The target is a GLPGLI family protein from Pasteurella atlantica.

Target sequence: MMKKYLIIIMTLIGMGEVFAQTKQDIYIASKRINESFAEDHSTEYIADFLQADSISIIIRHSLTNKKETLQLTADKKYDFFNKPQLFSTATRRKSEYFTVDDNCYQFFNEGISHNSWYLEKLCYINTPHKMQLSEIYILDGD

Starting binder sequence: MFYKEFKKIAKKKAKEKGLDPKSREMRAAIYSAYNNAFYSTDDDDEMIRMLDEVLDKIAREAQ

A model of the two together, with the target as the first chain:
């Protein structure tokens, strides 16, 4: 009897937490994704956030000011992140902002380098299980 | 419009509005304003209007 009510209470608390996106959760996830690329050269951490059916990748090319949009599904999501350009340099962030309108973490990229990609913005959506990436903005240093 | 050009304009406008163009907060705000404008329009004049709105809001809040 007691275990049954405890399980129900724990389930309801867990469901509420799964559907909530907080600025703190977005901040922590986004920092760890960037740090795992910069310090560990690893895609293990970002993989937990790539479970949405489709993810938009937007690449801004700094030399030409052109942008390129890719829609990634299934295993192509993981293949995309095995690119050495994401591992070659990491942004040394000086300040960070959340935008209120879009559940996004915005990196502040100062001093970009040739042949490097930088995370520019990470946007999240809630799913029944946990928050997931929906849009990933990349600055190509060319 | 390229970011370097936008940033130069934004720093000048920040000074004209009594804001510190060198502060960390202002540099980050200018970068964010560029991103929002770049993805919203291809029109340089509209990008500058959006910048003016951002800087005016910051100036009002700094009162």

All structures and binding effects here are computational predictions, with no experimental measurements behind them.

## Design 1

How does R24→T + Y31→W + F38→D affect the starting binder?

It is computed to be unfavorable, with no reliable placement on the target. In the binder's second helix, Y31 originally rests against target F108 and hydrogen-bonds to N109 and E120, while F38 lies against target R60, N65 and K67. R24 makes only glancing contact. Losing the tyrosine hydroxyl or the phenyl ring could each matter.

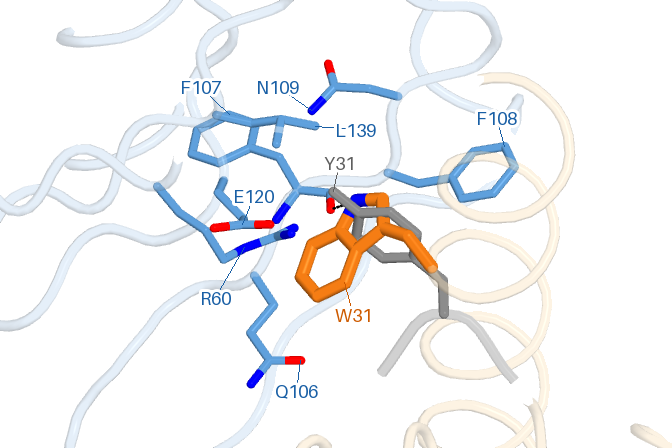
Y31→W near target F108, N109 and E120, with the old side chain gray, the new one orange and target residues blue. In every panel, a dashed line is a polar contact in that particular model; a bond that most other predictions lack is treated as absent in the text.

## Design 2

What follows from R27→L + Y31→N + Y39→G?

The combination is computed to be unfavorable, and its pose is uncertain. Leucine cannot keep binder R27's salt bridge to target E110, and the other mutations remove rings that touch target F108 (Y31) and I58, K67 and Y137 (Y39). Their separate costs are unknown.

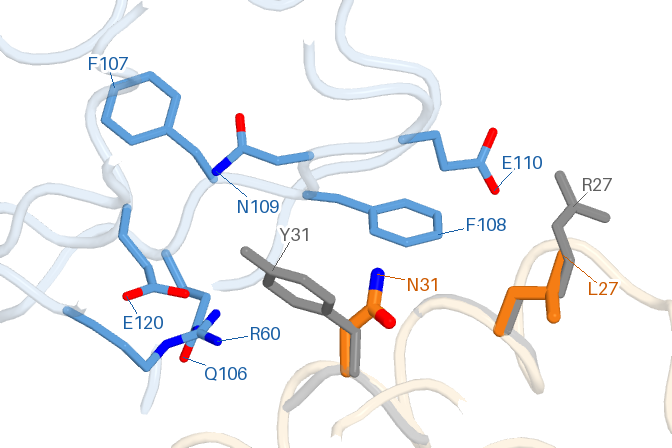
Y31→N and R27→L near target F108, E110 and E120, overlaid on the earlier pose.

## Design 3

What does A28→N do?

This mutation is computed to be unfavorable, leaving no dependable pose. Binder A28 nestles against target Y97 and F108, an aromatic patch that probably suits a methyl group better than a larger, polar amide.

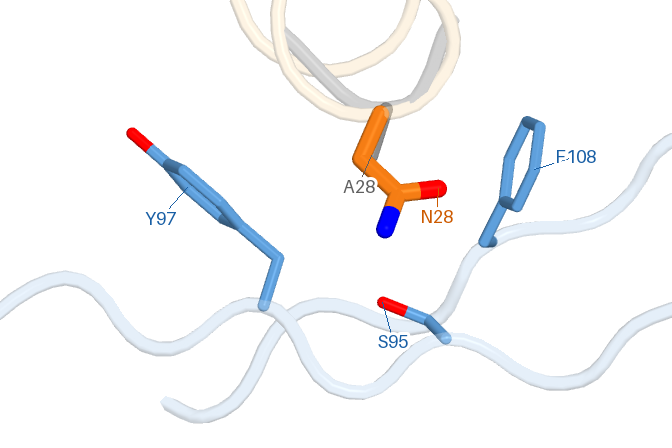
A28→N beside target Y97 and F108.

## Design 4

How does E25→K + Y34→H + N35→Q fare?

It is computed to be unfavorable, and the binder cannot be placed with confidence. Binder E25 has no consistent contact, but Y34 hydrogen-bonds to target N65, and N35 to target E120. Changing their reach may disrupt those bonds.

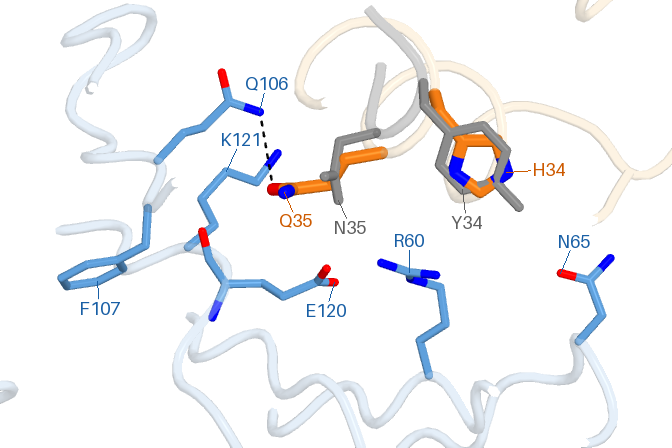
N35→Q and Y34→H near target R60, N65 and E120.

## Design 5

What about F2→M + A28→G + Y31→L?

Together they are computed to be unfavorable, with the pose unresolved. Binder F2, in the opening loop, loses the ring that touches target T64 and N65. Glycine removes A28's methyl and can weaken a helix, while leucine cannot make Y31's hydrogen bonds. Any of these could contribute.

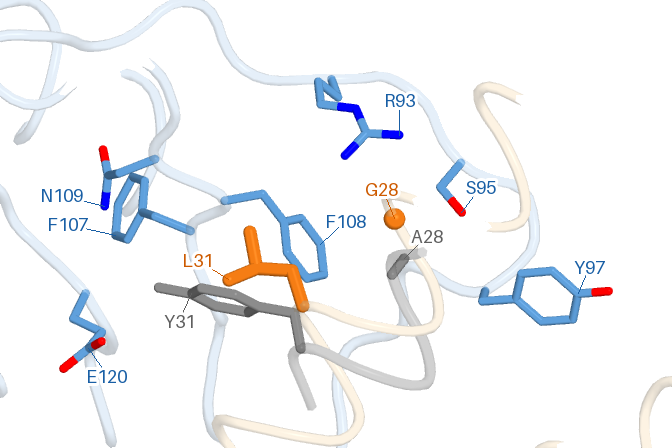
Y31→L and A28→G near target Y97, F108 and E120.

## Design 6

What is the effect of Y34→H alone?

It is computed to be unfavorable, again without a trustworthy pose. The shorter histidine may fail to reach target N65, tyrosine's hydrogen-bond partner.

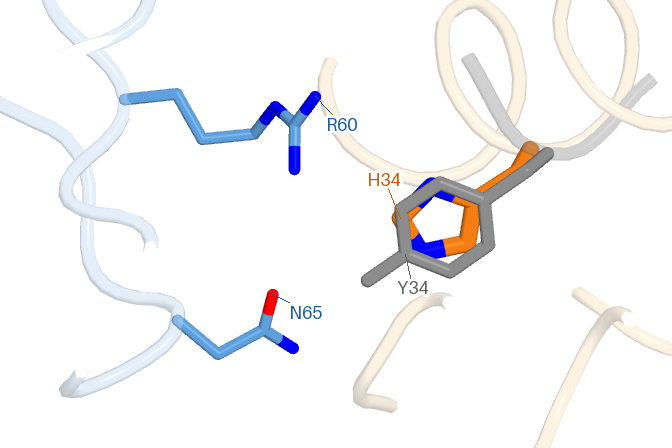
Y34→H near target R60 and N65.

## Design 7

What happens with Y39→A?

The change is computed to be unfavorable, and no convincing complex emerges. Alanine lacks both the ring that covers target I58, K67 and Y137 and the hydroxyl that bonds to E120, so either loss could be responsible.

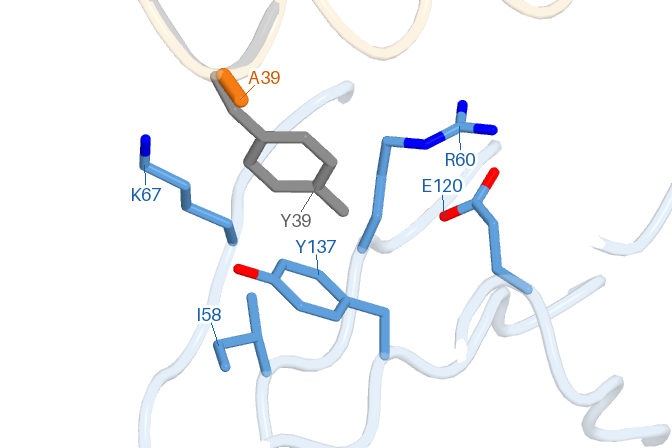
Y39→A near target I58, K67, E120 and Y137, overlaid on the earlier pose.

## Design 8

How does S32→M compare with the starting binder?

It is computed to be favorable and becomes the running best. Serine only grazes target Q106, whereas methionine lies against both T99 and Q106, and binder R24 also settles against target Y97. The longer, nonpolar chain probably fills unused space along the target's strands.

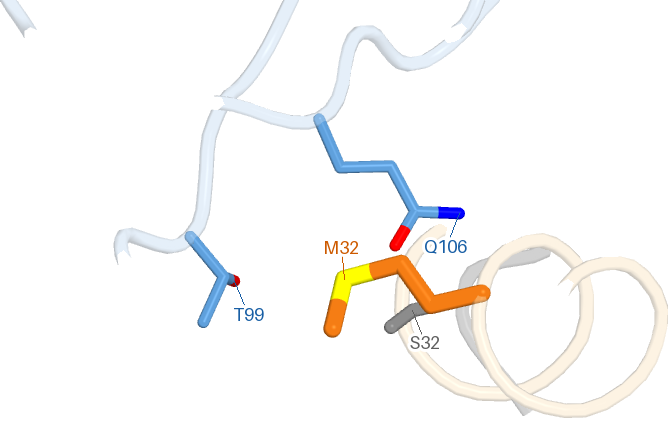
S32→M beside target T99 and Q106.

## Design 9

What does S23→T + A29→V + Y39→F do to the running best?

The set is computed to be favorable and is carried forward. Binder positions 23 and 29 have no lasting target contact before or after. F39 gives up the hydrogen bond to target E120 but keeps I58, K67 and Y137 and adds R60, suggesting that the ring matters more than the hydroxyl.

Elsewhere, binder R24 gains a salt bridge to target E110, Y31 leans against E120 and M32 reaches F98, while R27 leaves F108. No single mutation can be credited.

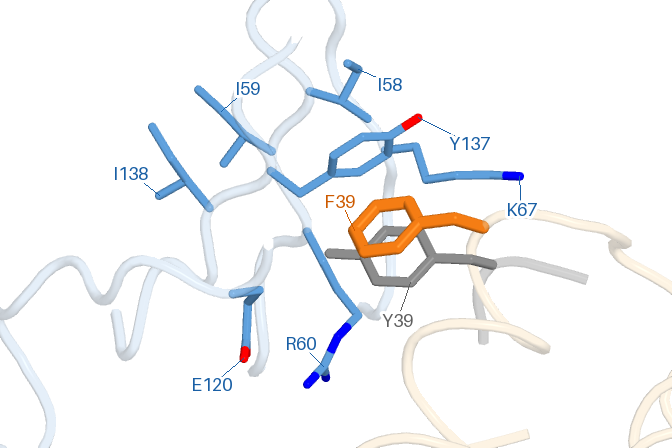
Y39→F among target I58, R60, K67 and Y137.

## Design 10

What comes of L19→E?

It is computed to be strongly unfavorable, with no reliable pose. Binder L19 sits in a loop without persistent target contact, so the contacts do not explain this. The leucine may support the binder's own fold.

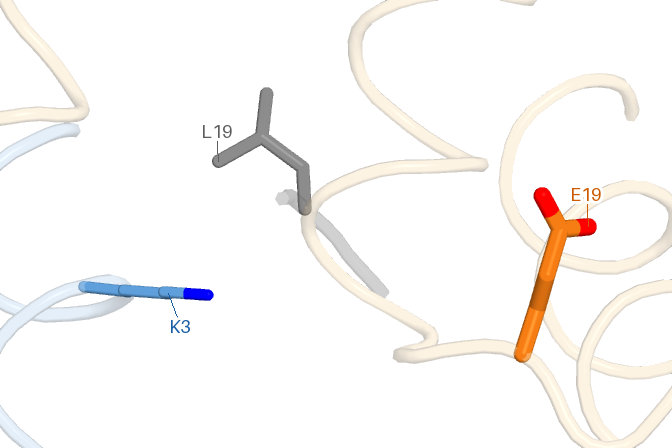
L19→E with target K3, overlaid on the earlier pose.

## Design 11

How does N36→E perform?

This mutation is computed to be strongly unfavorable. In the running best, binder N36 hydrogen-bonds to target Q106 and K121, but glutamate merely brushes K121 despite their opposite charges. Binder R24 also loses its salt bridge to target E110, and E25 its hydrogen bond to Y97. The shorter, neutral amide apparently fits better.

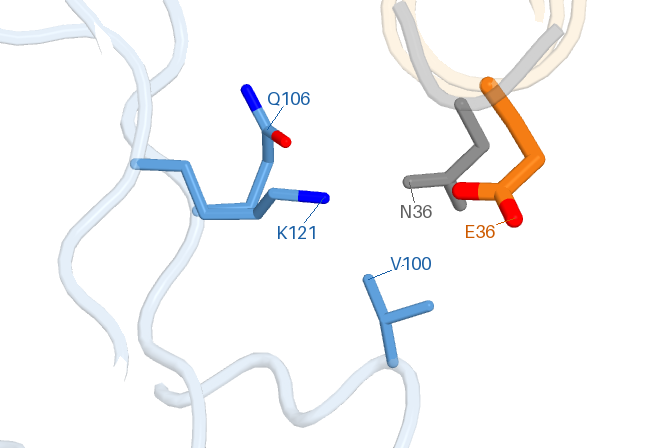
N36→E near target Q106 and K121.

## Design 12

What results from F2→Y + R24→Q + D42→E?

The trio is computed to be strongly unfavorable. Binder Y2 keeps target N65 but loses T64. Q24 trades salt bridges to target E96 and E110, and contact with Y97, for a hydrogen bond to E96. In the loop after the second helix, E42 loses aspartate's salt bridge to target K67 despite keeping the charge. The blame cannot be divided among them.

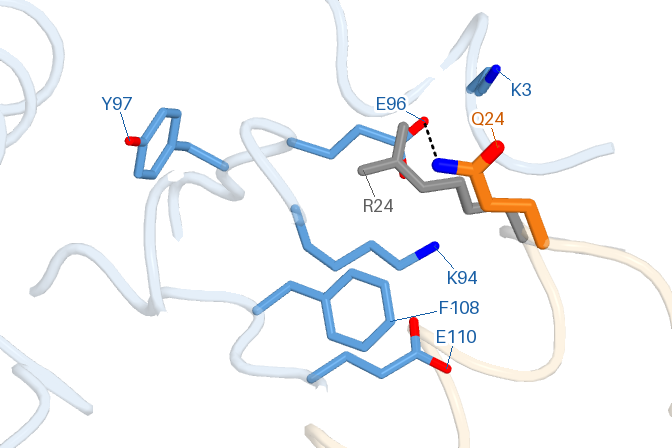
R24→Q near target E96, Y97 and E110.

## Design 13

How does F38→A turn out?

It is computed to be favorable and joins the running best. Phenylalanine touches target R60, N65 and K67, while alanine keeps R60 and hydrogen-bonds to K67 through its backbone. The pose shifts: binder F39 gains target E120 and leaves K67, and Y34 leaves R60. Removing the ring may let the helix seat better.

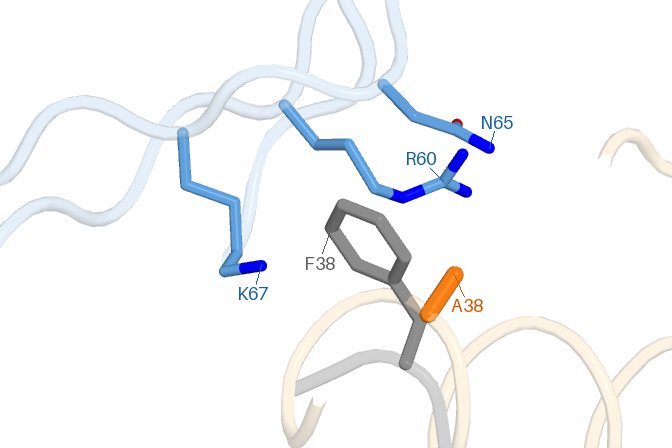
F38→A near target R60, N65 and K67.

## Design 14

What is the effect of F2→L?

It is computed to be roughly neutral, and F2 stays. Leucine keeps target L63 and T64 but loses N65, so a nonpolar side chain may suffice against this loop.

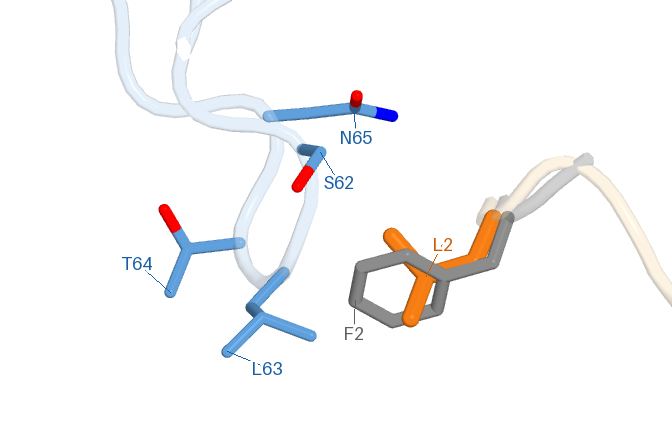
F2→L beside target L63, T64 and N65.

## Design 15

What happens with A28→D?

The mutation is computed to be strongly unfavorable. Alanine's close fit against target Y97 and F108 gives way to faint contact with them, K94 and S95. Binder Y31 also loses its packing with target N109 and E120. As with asparagine, a larger polar group seems poorly suited here, and burying a charge probably adds to the cost.

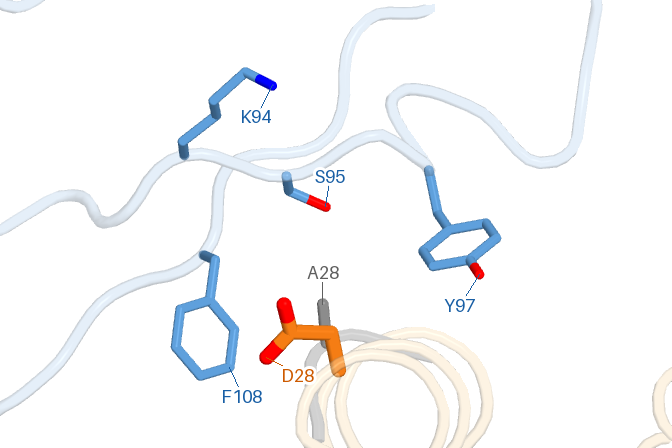
A28→D near target K94, S95, Y97 and F108.

## Design 16

How does R24→I fare?

It is computed to be favorable and is kept. In the shifted pose, arginine only skims target S95, E96 and F108. Isoleucine sits against Y97 and F108, whose rings plausibly suit its branched, nonpolar side chain.

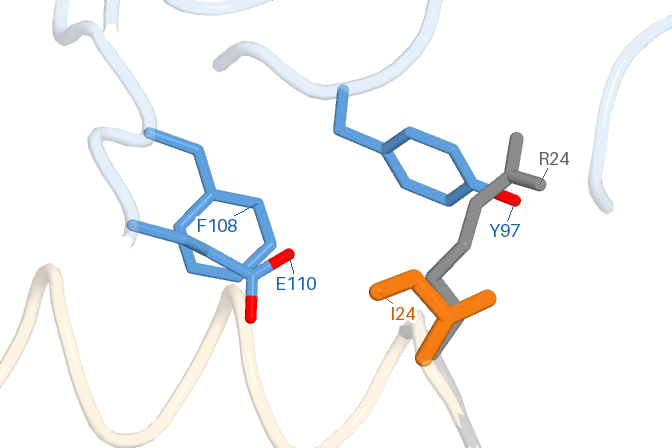
R24→I near target Y97, F108 and E110, with the old binder overlaid on the new pose.

## What the target wants

Design 16 is the overall best, carrying S23→T + R24→I + A29→V + S32→M + F38→A + Y39→F. It is computed to be far more favorable than the start, with a confidently predicted interface.

Final binder sequence: MFYKEFKKIAKKKAKEKGLDPKTIEMRAVIYMAYNNAAFSTDDDDEMIRMLDEVLDKIAREAQ

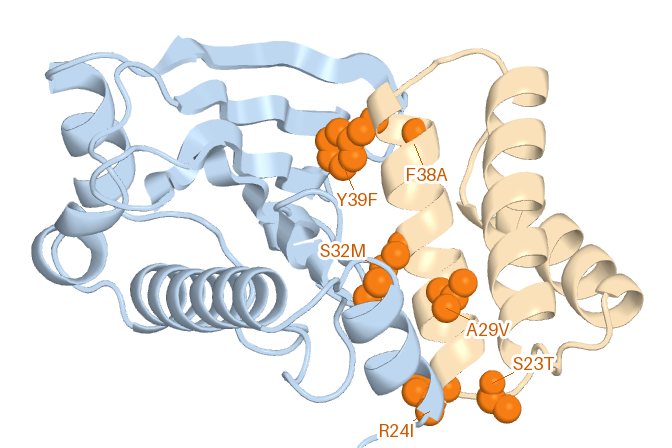
The final complex, with the target pale blue, the binder pale orange and side chains that differ from the start as orange spheres.

The predictions favor a binder whose second helix carries most of the interface. Nonpolar I24 and small A28 meet the target's Y97/F108 patch, while the longer M32 reaches target F98, T99, Q106 and F108. A small residue suits binder position 38, and an aromatic ring suits position 39 against target I58, R60 and Y137. Outside the helix, phenylalanine or leucine serves at position 2.

The favored design also keeps hydrogen bonds from binder Y31 to target E120, Y34 to N65, N35 to R60 and E120, and N36 to Q106 and K121. Salt bridges join binder R27 to target E110 and D42 to K67. Of these binder residues, only Y34 and N36 are tested individually.

The predictions argue against asparagine or aspartate at binder position 28, histidine at 34, alanine at 39, and glutamate at 36 or 19, even though L19 makes no steady contact with the target.